Reshaping a nanobody against a bacterial copper export regulator

The target is the copper export regulator of Piscirickettsia salmonis. The site combines an exposed, tyrosine-rich strand with the helices beside it, and the binder is a 120-residue nanobody.

Target sequence: MAIRFYEKKGLLPKARRAANGYRYYHADVLKQLSLINNAKKAGFSLAEVRELIDLSQAKEKTASAVKKQLAEKITEVKEKITALMAVERSLTHLNATCSGQMPASVCPIIQKLSSNKKAEDG

Starting nanobody: QVQLQESGGGLVQAGGSLRLSCAASGRTDSIPWMAWFRQTPGKEREFVAAISTKEPILLYADSVKGRLTISRGNAKNTVSLQMNVLKPDDTAVYYCAAFPELTLDGSAYWGQGTQVTVSS

Predicted structure:
């Protein structure tokens, strides 16, 4: 699934065609697939994954320019870590509000997940 | 649970050919990739080639492109590696692998390996 999708999104090089109609890729694609998969697991969007791939290839940029781009990406990663920690705290709190000794219809977890995007009065 | 059985290894003179085969058995319906790797003593396993079981897609290492050809075998759930114009540097244990996801870090099922020896 993923190889052709990522090629179409510009995350992998274009395949070459064999005489029998097969698409073939250079084995370096395996390294790029690993980077893509790891970044997606960390919560990066495809646009952010593209930026990481561009940095890893360091095309025709000065060392100063590469360092600046890396510093900006580090800041973005720190922001994602902070956001994920907030999500983890919220899920932990929700899990603690339900004893598991009640019908699902009155469970605070189910009620919160089922609610519309309205603020409590709040 | 996937079991892999390689066959076809052996001794051959430089410039010769061999055809390796790998048969997969067990729960093969969720394995979209089969591949060949090789290993010489003291070195890490080196990727050789992979073929998708779902789509007409191939991967090759640069070092073997044009000489080694992965294809689907004659029997169901088999793959072959046709090895032509063999060089002494191709001497290695060749391993078949089956991958749920084709990544260098991913889990794979491995065969026992088959020795290929190319004499000068």
């Amino acid at each position: 699934m993923a190889i052709r999708f990522y090629e179409k999104k510009g995350l992998l090089p274009k395949a070459r065609r064999a005489a029998n109609g097969y698409r073939y890729y250079h084995a370096d694609v395996l390294k790029q697939l690993s980077l893509i998969n790891n970044a997606k697991k960390a919560g990066f969007s495809l646009a952010e994954v593209r930026e990481l791939i561009d940095l890893s290839q360091a095309k025709e940029k000065t060392a100063s320019a590469v360092k600046k781009q890396l510093a900006e990406k580090i800041t973005e990663v720190k922001e994602k870590i902070t956001a994920l920690m907030a999500v983890e705290r919220s899920l932990t709190h929700l899990n603690a509000t339900c004893s598991g000794q009640m019908p699902a219809s009155v469970c605070p977890i189910i009620q919160k997940l089922s609610s519309n995007k309205k603020a409590e009065d709040g | 649970q996937v079991q892999l059985q390689e066959s076809g290894g052996g001794l051959v003179q430089a410039g010769g050919s061999l055809r390796l085969s790998c048969a997969a058995s067990g729960r093969t319906d969720s394995i979209p990739w089969m591949a060949w790797f090789r290993q010489t003593p003291g070195k890490e396993r080196e990727f050789v080639a992979a073929i998708s079981t779902k789509e007409p897609i191939l991967l090759y290492a640069d070092s073997v492109k044009g000489r080694l050809t992965i294809s689907r075998g004659n029997a169901k759930n088999t793959v072959s590696l046709q090895m032509n114009v063999l060089k002494p540097d191709d001497t290695a244990v060749y391993y078949c692998a089956a991958f749920p996801e084709l990544t260098l870090d991913g889990s794979a099922y491995w065969g026992q390996g088959t020795q290929v020896t190319v004499s000068s």

All structures here are computed, and every rise or fall in binding is a prediction that no experiment has checked. Residues are numbered sequentially along each chain, not by an antibody scheme, and belong to the binder unless marked as the target's. Each round modifies the current lead, the best design so far.

What does I51V+P56R+L58Q do to CDR2, the second binding loop? All three original residues rest against target Y22, and P56 and L58 also form backbone hydrogen bonds with the target strand.

Result: Predicted binding is essentially unchanged, and the starting design stays. The replacements keep those contacts, probably because backbone pairing can accommodate quite different side chains.

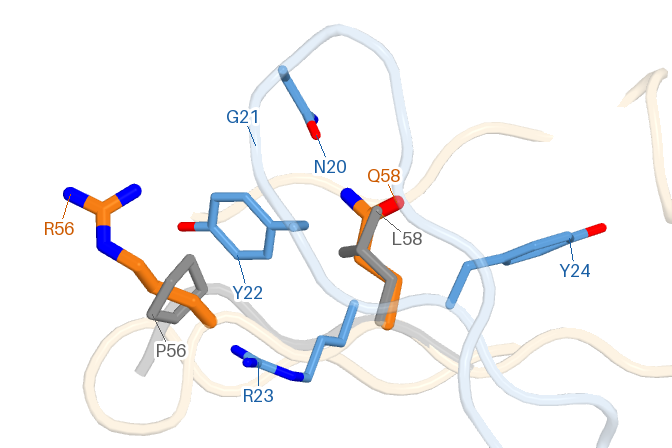
L58Q and P56R beside target Y22, R23 and Y24, with old side chains gray, new ones orange and target residues blue. Only one of the repeated predictions is pictured each time, with dashes for its possible hydrogen bonds; the text goes by what most predictions agree on, which may be fewer bonds.

How does E101W fare in CDR3? The original glutamate has no steady partner on the target.

Result: A predicted loss. The variant cannot be placed reliably on the target, so contacts offer no explanation, though tryptophan may be too bulky here.

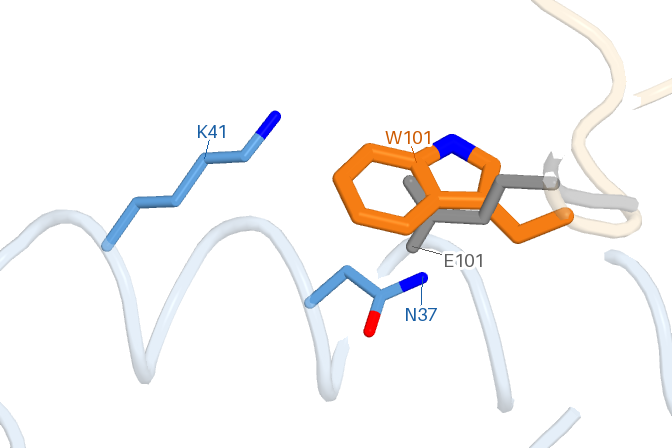
E101W near target N37 and K41.

What about W33V+L102Y? W33 in CDR1 lies against target I3, while L102 in CDR3 makes no consistent contact.

Result: The pair brings a predicted loss and an uncertain binding position. Shrinking W33 may remove useful hydrophobic cover, but the tyrosine could equally be responsible.

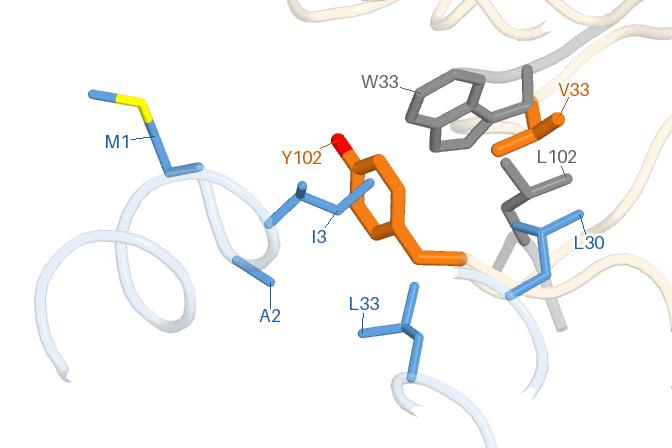
W33V and L102Y with target I3, L30 and L33.

Does I51L matter? It moves the branch point of a CDR2 side chain that touches target Y22.

Result: The prediction hardly moves, and the current lead stands. L51 loses steady contact with the target, suggesting that this contact contributes little.

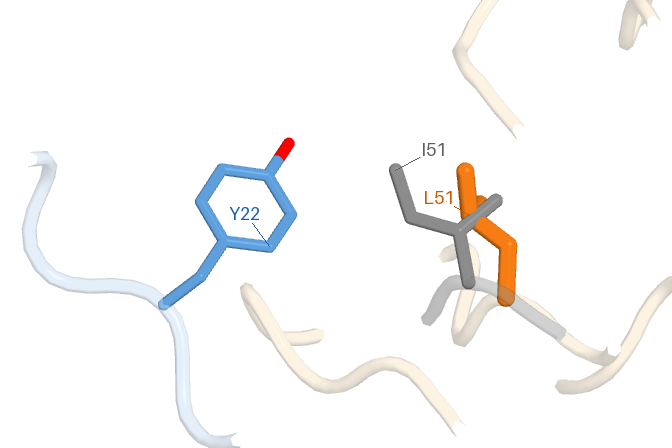
I51L beside target Y22.

What happens with P32Y? This CDR1 proline has no lasting contact with the target.

Result: A predicted gain, and P32Y joins the current lead. The tyrosine only grazes target I3, but L102 now meets that residue too, L59 reaches target Y25, and R72 hydrogen-bonds to target Y22, while I57 leaves target R4. The benefit may be indirect, with the loops settling differently once the rigid proline is replaced.

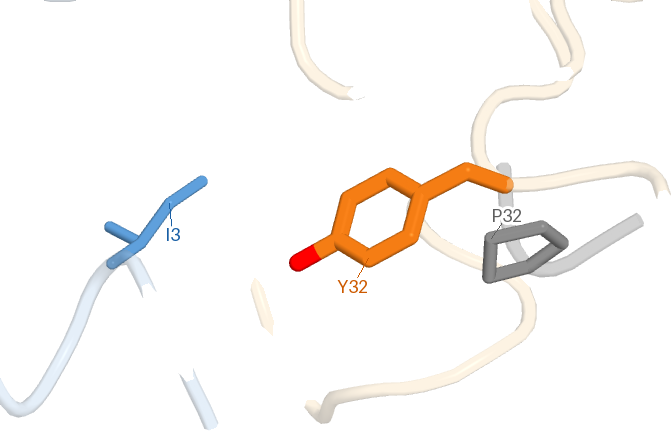
P32Y beside target I3.

How does E101D compare? In the current lead, E101 forms a salt bridge with target K41.

Result: No appreciable change is predicted, so E101 stays. The shorter aspartate keeps the bridge and hydrogen-bonds to target N37. Either acid appears to suit this polar stretch of helix.

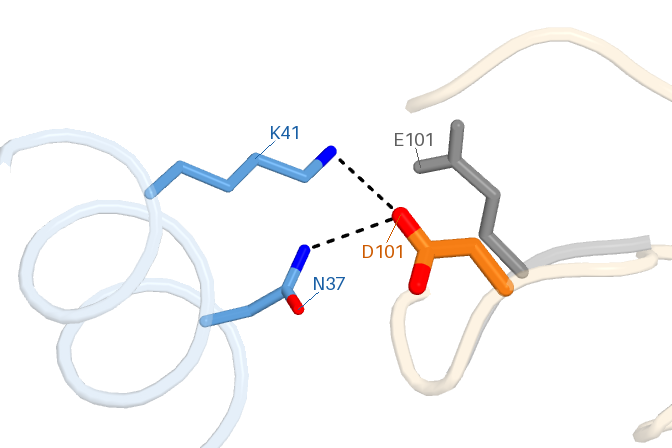
E101D with target N37 and K41.

What does I51V do alone? It trims a carbon from the isoleucine lying against target Y22.

Result: Predicted binding holds level, and I51 is retained. Valine still reaches target Y22, although R72 loses its hydrogen bond there. Position 51 again seems tolerant of similar hydrophobic residues.

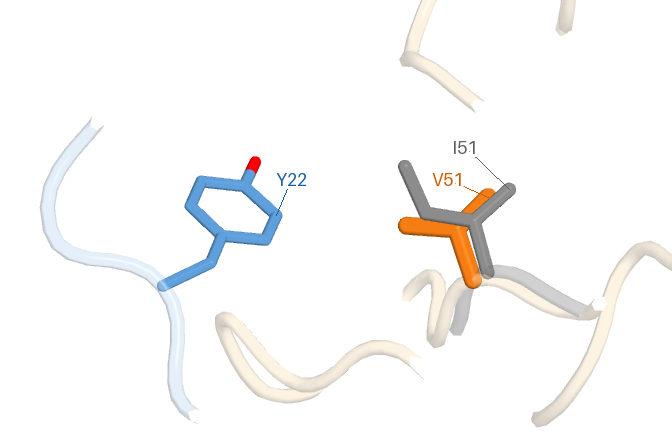
I51V beside target Y22.

What follows from L102N? This CDR3 leucine now sits among target I3, Y6 and L33.

Result: This round gives a predicted loss. Asparagine keeps touching target I3 and hydrogen-bonds to target N37 and the backbone of target M1, but gives up target Y6 and L33. Neighboring T103 also leaves target N37. The new polar bonds apparently cannot repay the lost hydrophobic packing.

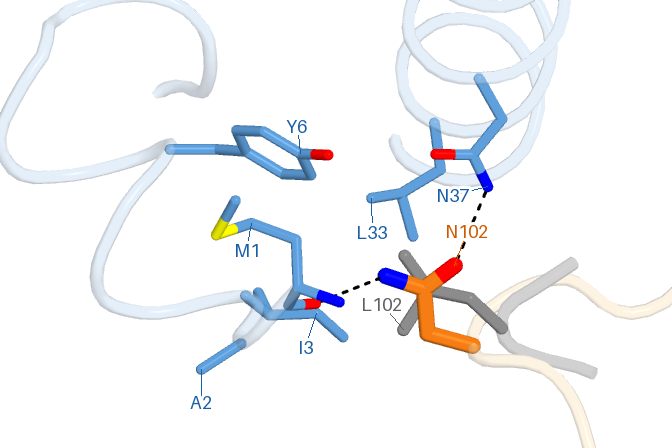
L102N among target M1, I3, Y6, L33 and N37.

How does L58F+L102I fare? L58 pairs with the target strand and touches target Y22, while L102 occupies the patch of target I3, Y6 and L33.

Result: Both are carried forward with a predicted gain. F58 keeps the backbone bonds and spans target Y22 and Y24, whereas I102 holds only target Y6 in this model. Broader aromatic packing is a plausible cause, but the round does not separate the substitutions.

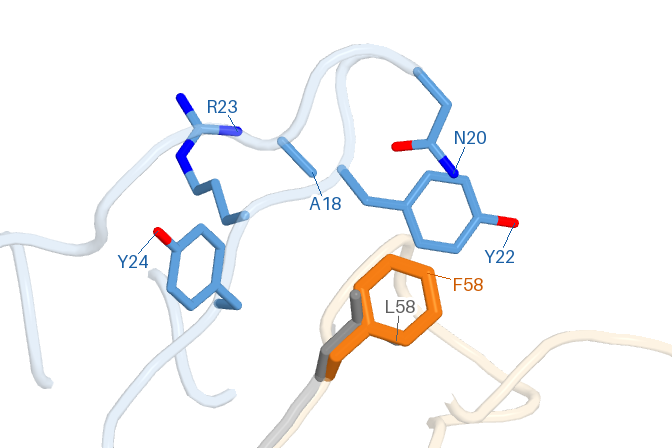
L58F beside target Y22, R23 and Y24.

What comes of I57E+T103Y? I57 in CDR2 contacts target I3 and Y25, and T103 in CDR3 leans on target N37.

Result: A large predicted loss, with no dependable model of the complex. Burying a charge against hydrophobic residues is usually costly, although the bigger residue at 103 may also interfere.

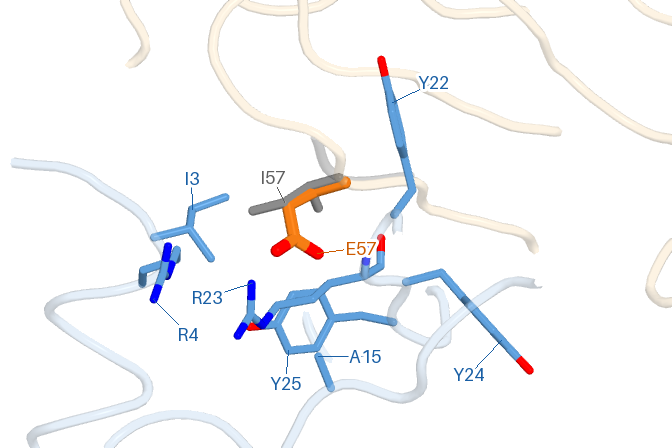
I57E, with the variant laid onto the earlier design's pose, near target I3, R4, R23 and Y25.

And P56I+F58N+E101Q? P56 touches target Y22 and F58 touches target Y22 and Y24, both while pairing with the strand. E101 bonds to target N37 and K41.

Result: The predicted loss is large, and the binder's placement becomes unclear. The set removes a backbone restraint, an aromatic ring and a charge, any of which could matter.

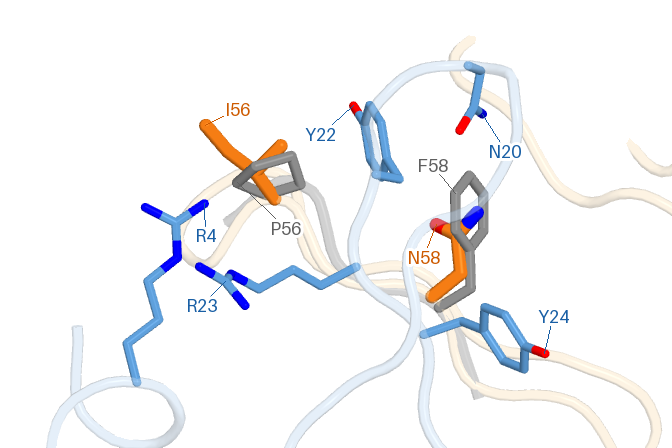
F58N and P56I near target Y22, R23 and Y24.

What is the effect of I57V? It shortens the side chain facing target I3 and Y25.

Result: A predicted gain puts V57 into the current lead. Valine keeps both contacts and adds target R23. It shares isoleucine's strand-friendly branching, and its smaller size may let CDR2 fit more closely.

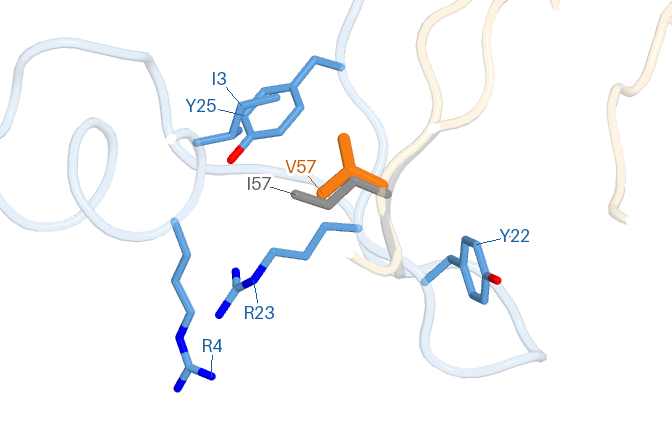
I57V among target I3, R23 and Y25.

Where does Y32G+P56S take the design? Y32 rests on target I3, while P56 touches target Y22 and bonds to the backbone of target R23.

Result: It suffers a large predicted loss, and no trustworthy arrangement emerges. Glycine and serine offer less packing surface and more flexibility, so either loop may become too loose.

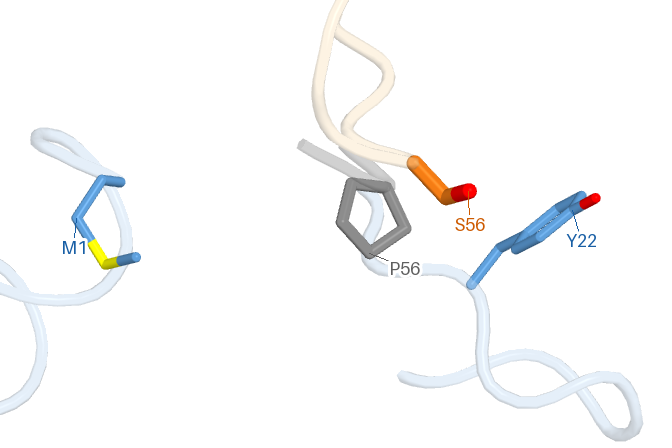
P56S near target M1 and Y22.

What about S52V+P56H+T103D? S52 in CDR2 has no regular partner, P56 sits at target Y22 and R23, and T103 touches target N37.

Result: The prediction is about even, and none is adopted. V52 remains uninvolved, H56 preserves proline's contacts, and D103 adds a hydrogen bond to target S34. E55 gains a salt bridge to target R4 but loses contact with target M1 and a bond to target I3, so the changes may offset one another.

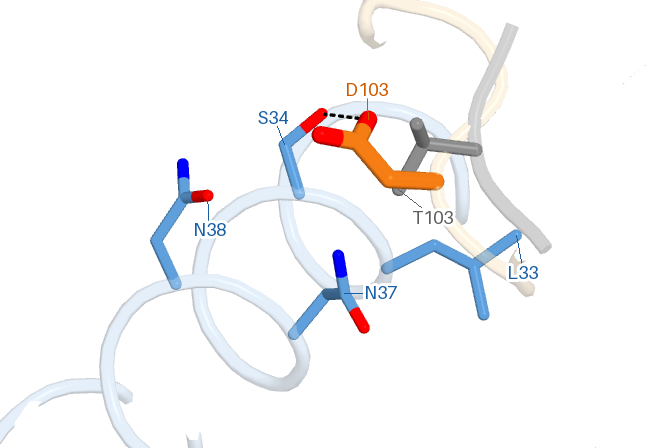
T103D beside target S34 and N37.

How does L59I+T103D+S107P perform? L59 in CDR2 lies against target Y25 and L30. In CDR3, T103 meets target N37 and S107 has no stable contact.

Result: All three enter the current lead on a predicted gain. I59 extends its reach to target A27 and V29, D103 hydrogen-bonds to target S34, and P107 stays off the interface. Y32 also bonds to the backbone of target I3. Fuller packing, the added bonds or a stiffer CDR3 could each contribute.

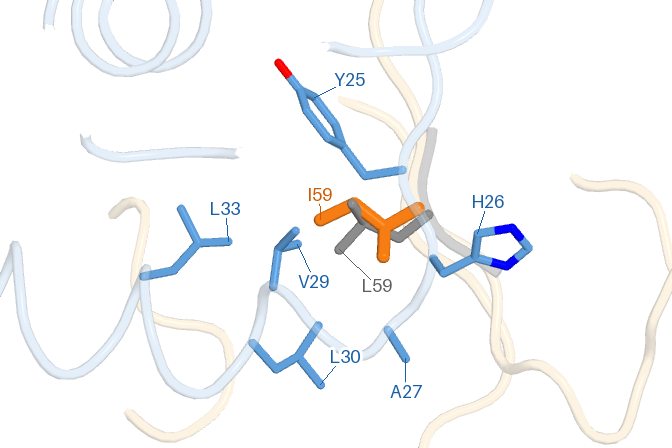
L59I among target Y25, A27, V29 and L30.

What does F58L+E101D+D103G change? F58 covers target A18, Y22 and Y24, E101 bonds to target N37 and K41, and D103 engages target S34 and N37.

Result: Neither gain nor loss is clearly predicted, so the current lead remains. L58 gives up target A18 and Y24 but keeps the strand pairing, D101 retains the salt bridge, and G103 merely brushes the helix. D105 picks up a hydrogen bond to target S34, perhaps compensating. The ring at 58 seems dispensable in this setting.

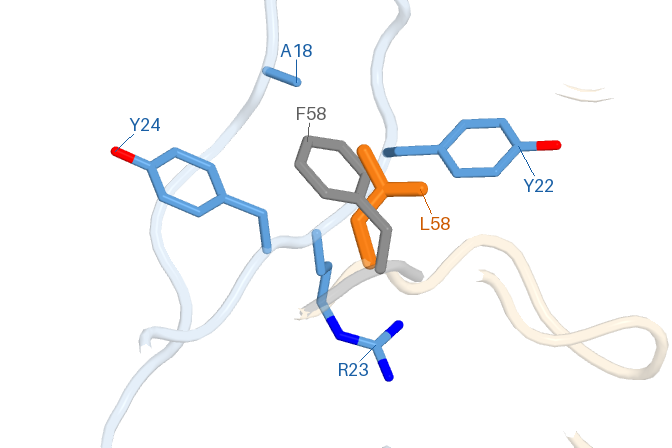
F58L beside target A18, Y22 and Y24.

Does I102L make a difference? In the current lead, I102 contacts target I3, Y6, I36 and N37.

Result: Predicted binding is much the same, and I102 stays. Leucine keeps target I3 and Y6 and trades the others for target L33, suggesting that either hydrophobic shape can fill this patch.

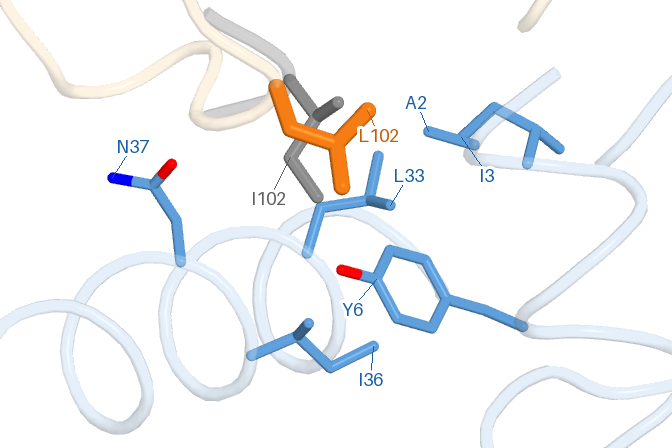
I102L among target I3, Y6, L33 and I36.

What happens with Y32H+P56I+L104R? Y32 contacts target A2 and I3, P56 sits at target Y22 and R23, and L104 in CDR3 touches target L30.

Result: A large predicted loss leaves the binder without a reliable placement. Arginine may be a poor partner for target L30. P56I also appears in an earlier large loss, but is never tested alone, so the cause remains open.

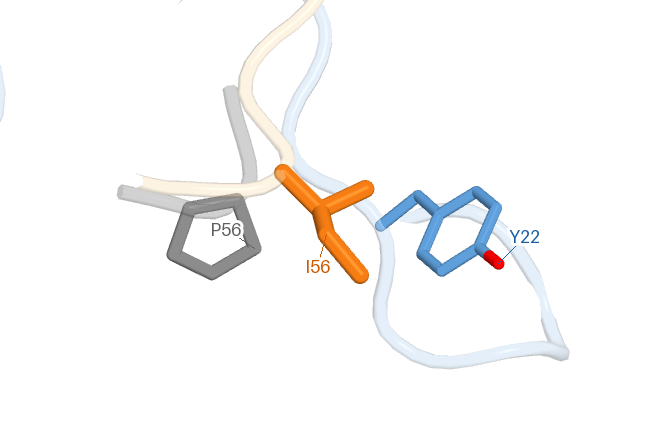
P56I beside target Y22.

The best design overall is P32Y+I57V+L58F+L59I+L102I+T103D+S107P. It shows a large predicted gain over the start, and its interface is modelled with moderate confidence.

Final nanobody: QVQLQESGGGLVQAGGSLRLSCAASGRTDSIYWMAWFRQTPGKEREFVAAISTKEPVFIYADSVKGRLTISRGNAKNTVSLQMNVLKPDDTAVYYCAAFPEIDLDGPAYWGQGTQVTVSS

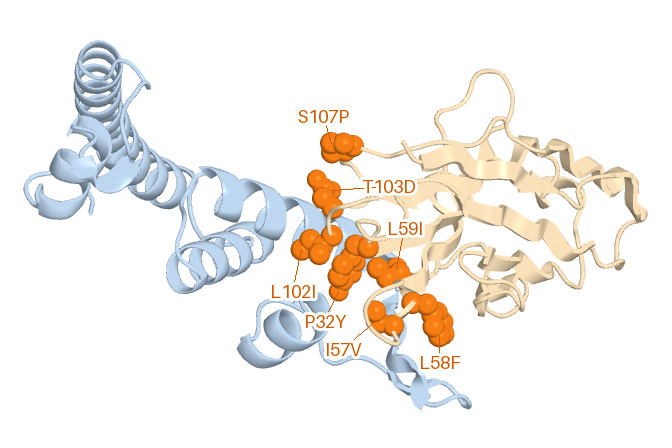
The final complex, with the target pale blue, the binder pale orange and side chains that differ from the start as orange spheres.

The predictions favor a binder that pairs its backbone at positions 56, 58 and 60 with target R23, Y25 and A27, then surrounds that pairing with hydrophobic contacts. Valine is preferred at 57, phenylalanine or leucine serves at 58, and isoleucine fits at 59. Tyrosine at 32, beside W33, suits the region around target I3. In CDR3, the favored pattern is leucine or isoleucine at 102, leucine at 104 against target L30, and either acid at 101 facing target K41. Positions 51 and 103 allow some variety.

The predictions argue directly against asparagine at 102 and tryptophan at 101. On the less certain evidence of combined substitutions, they also discourage charges at 57 or 104, small residues at 32 or 33, and isoleucine or serine at 56, even though arginine and histidine are tolerated there.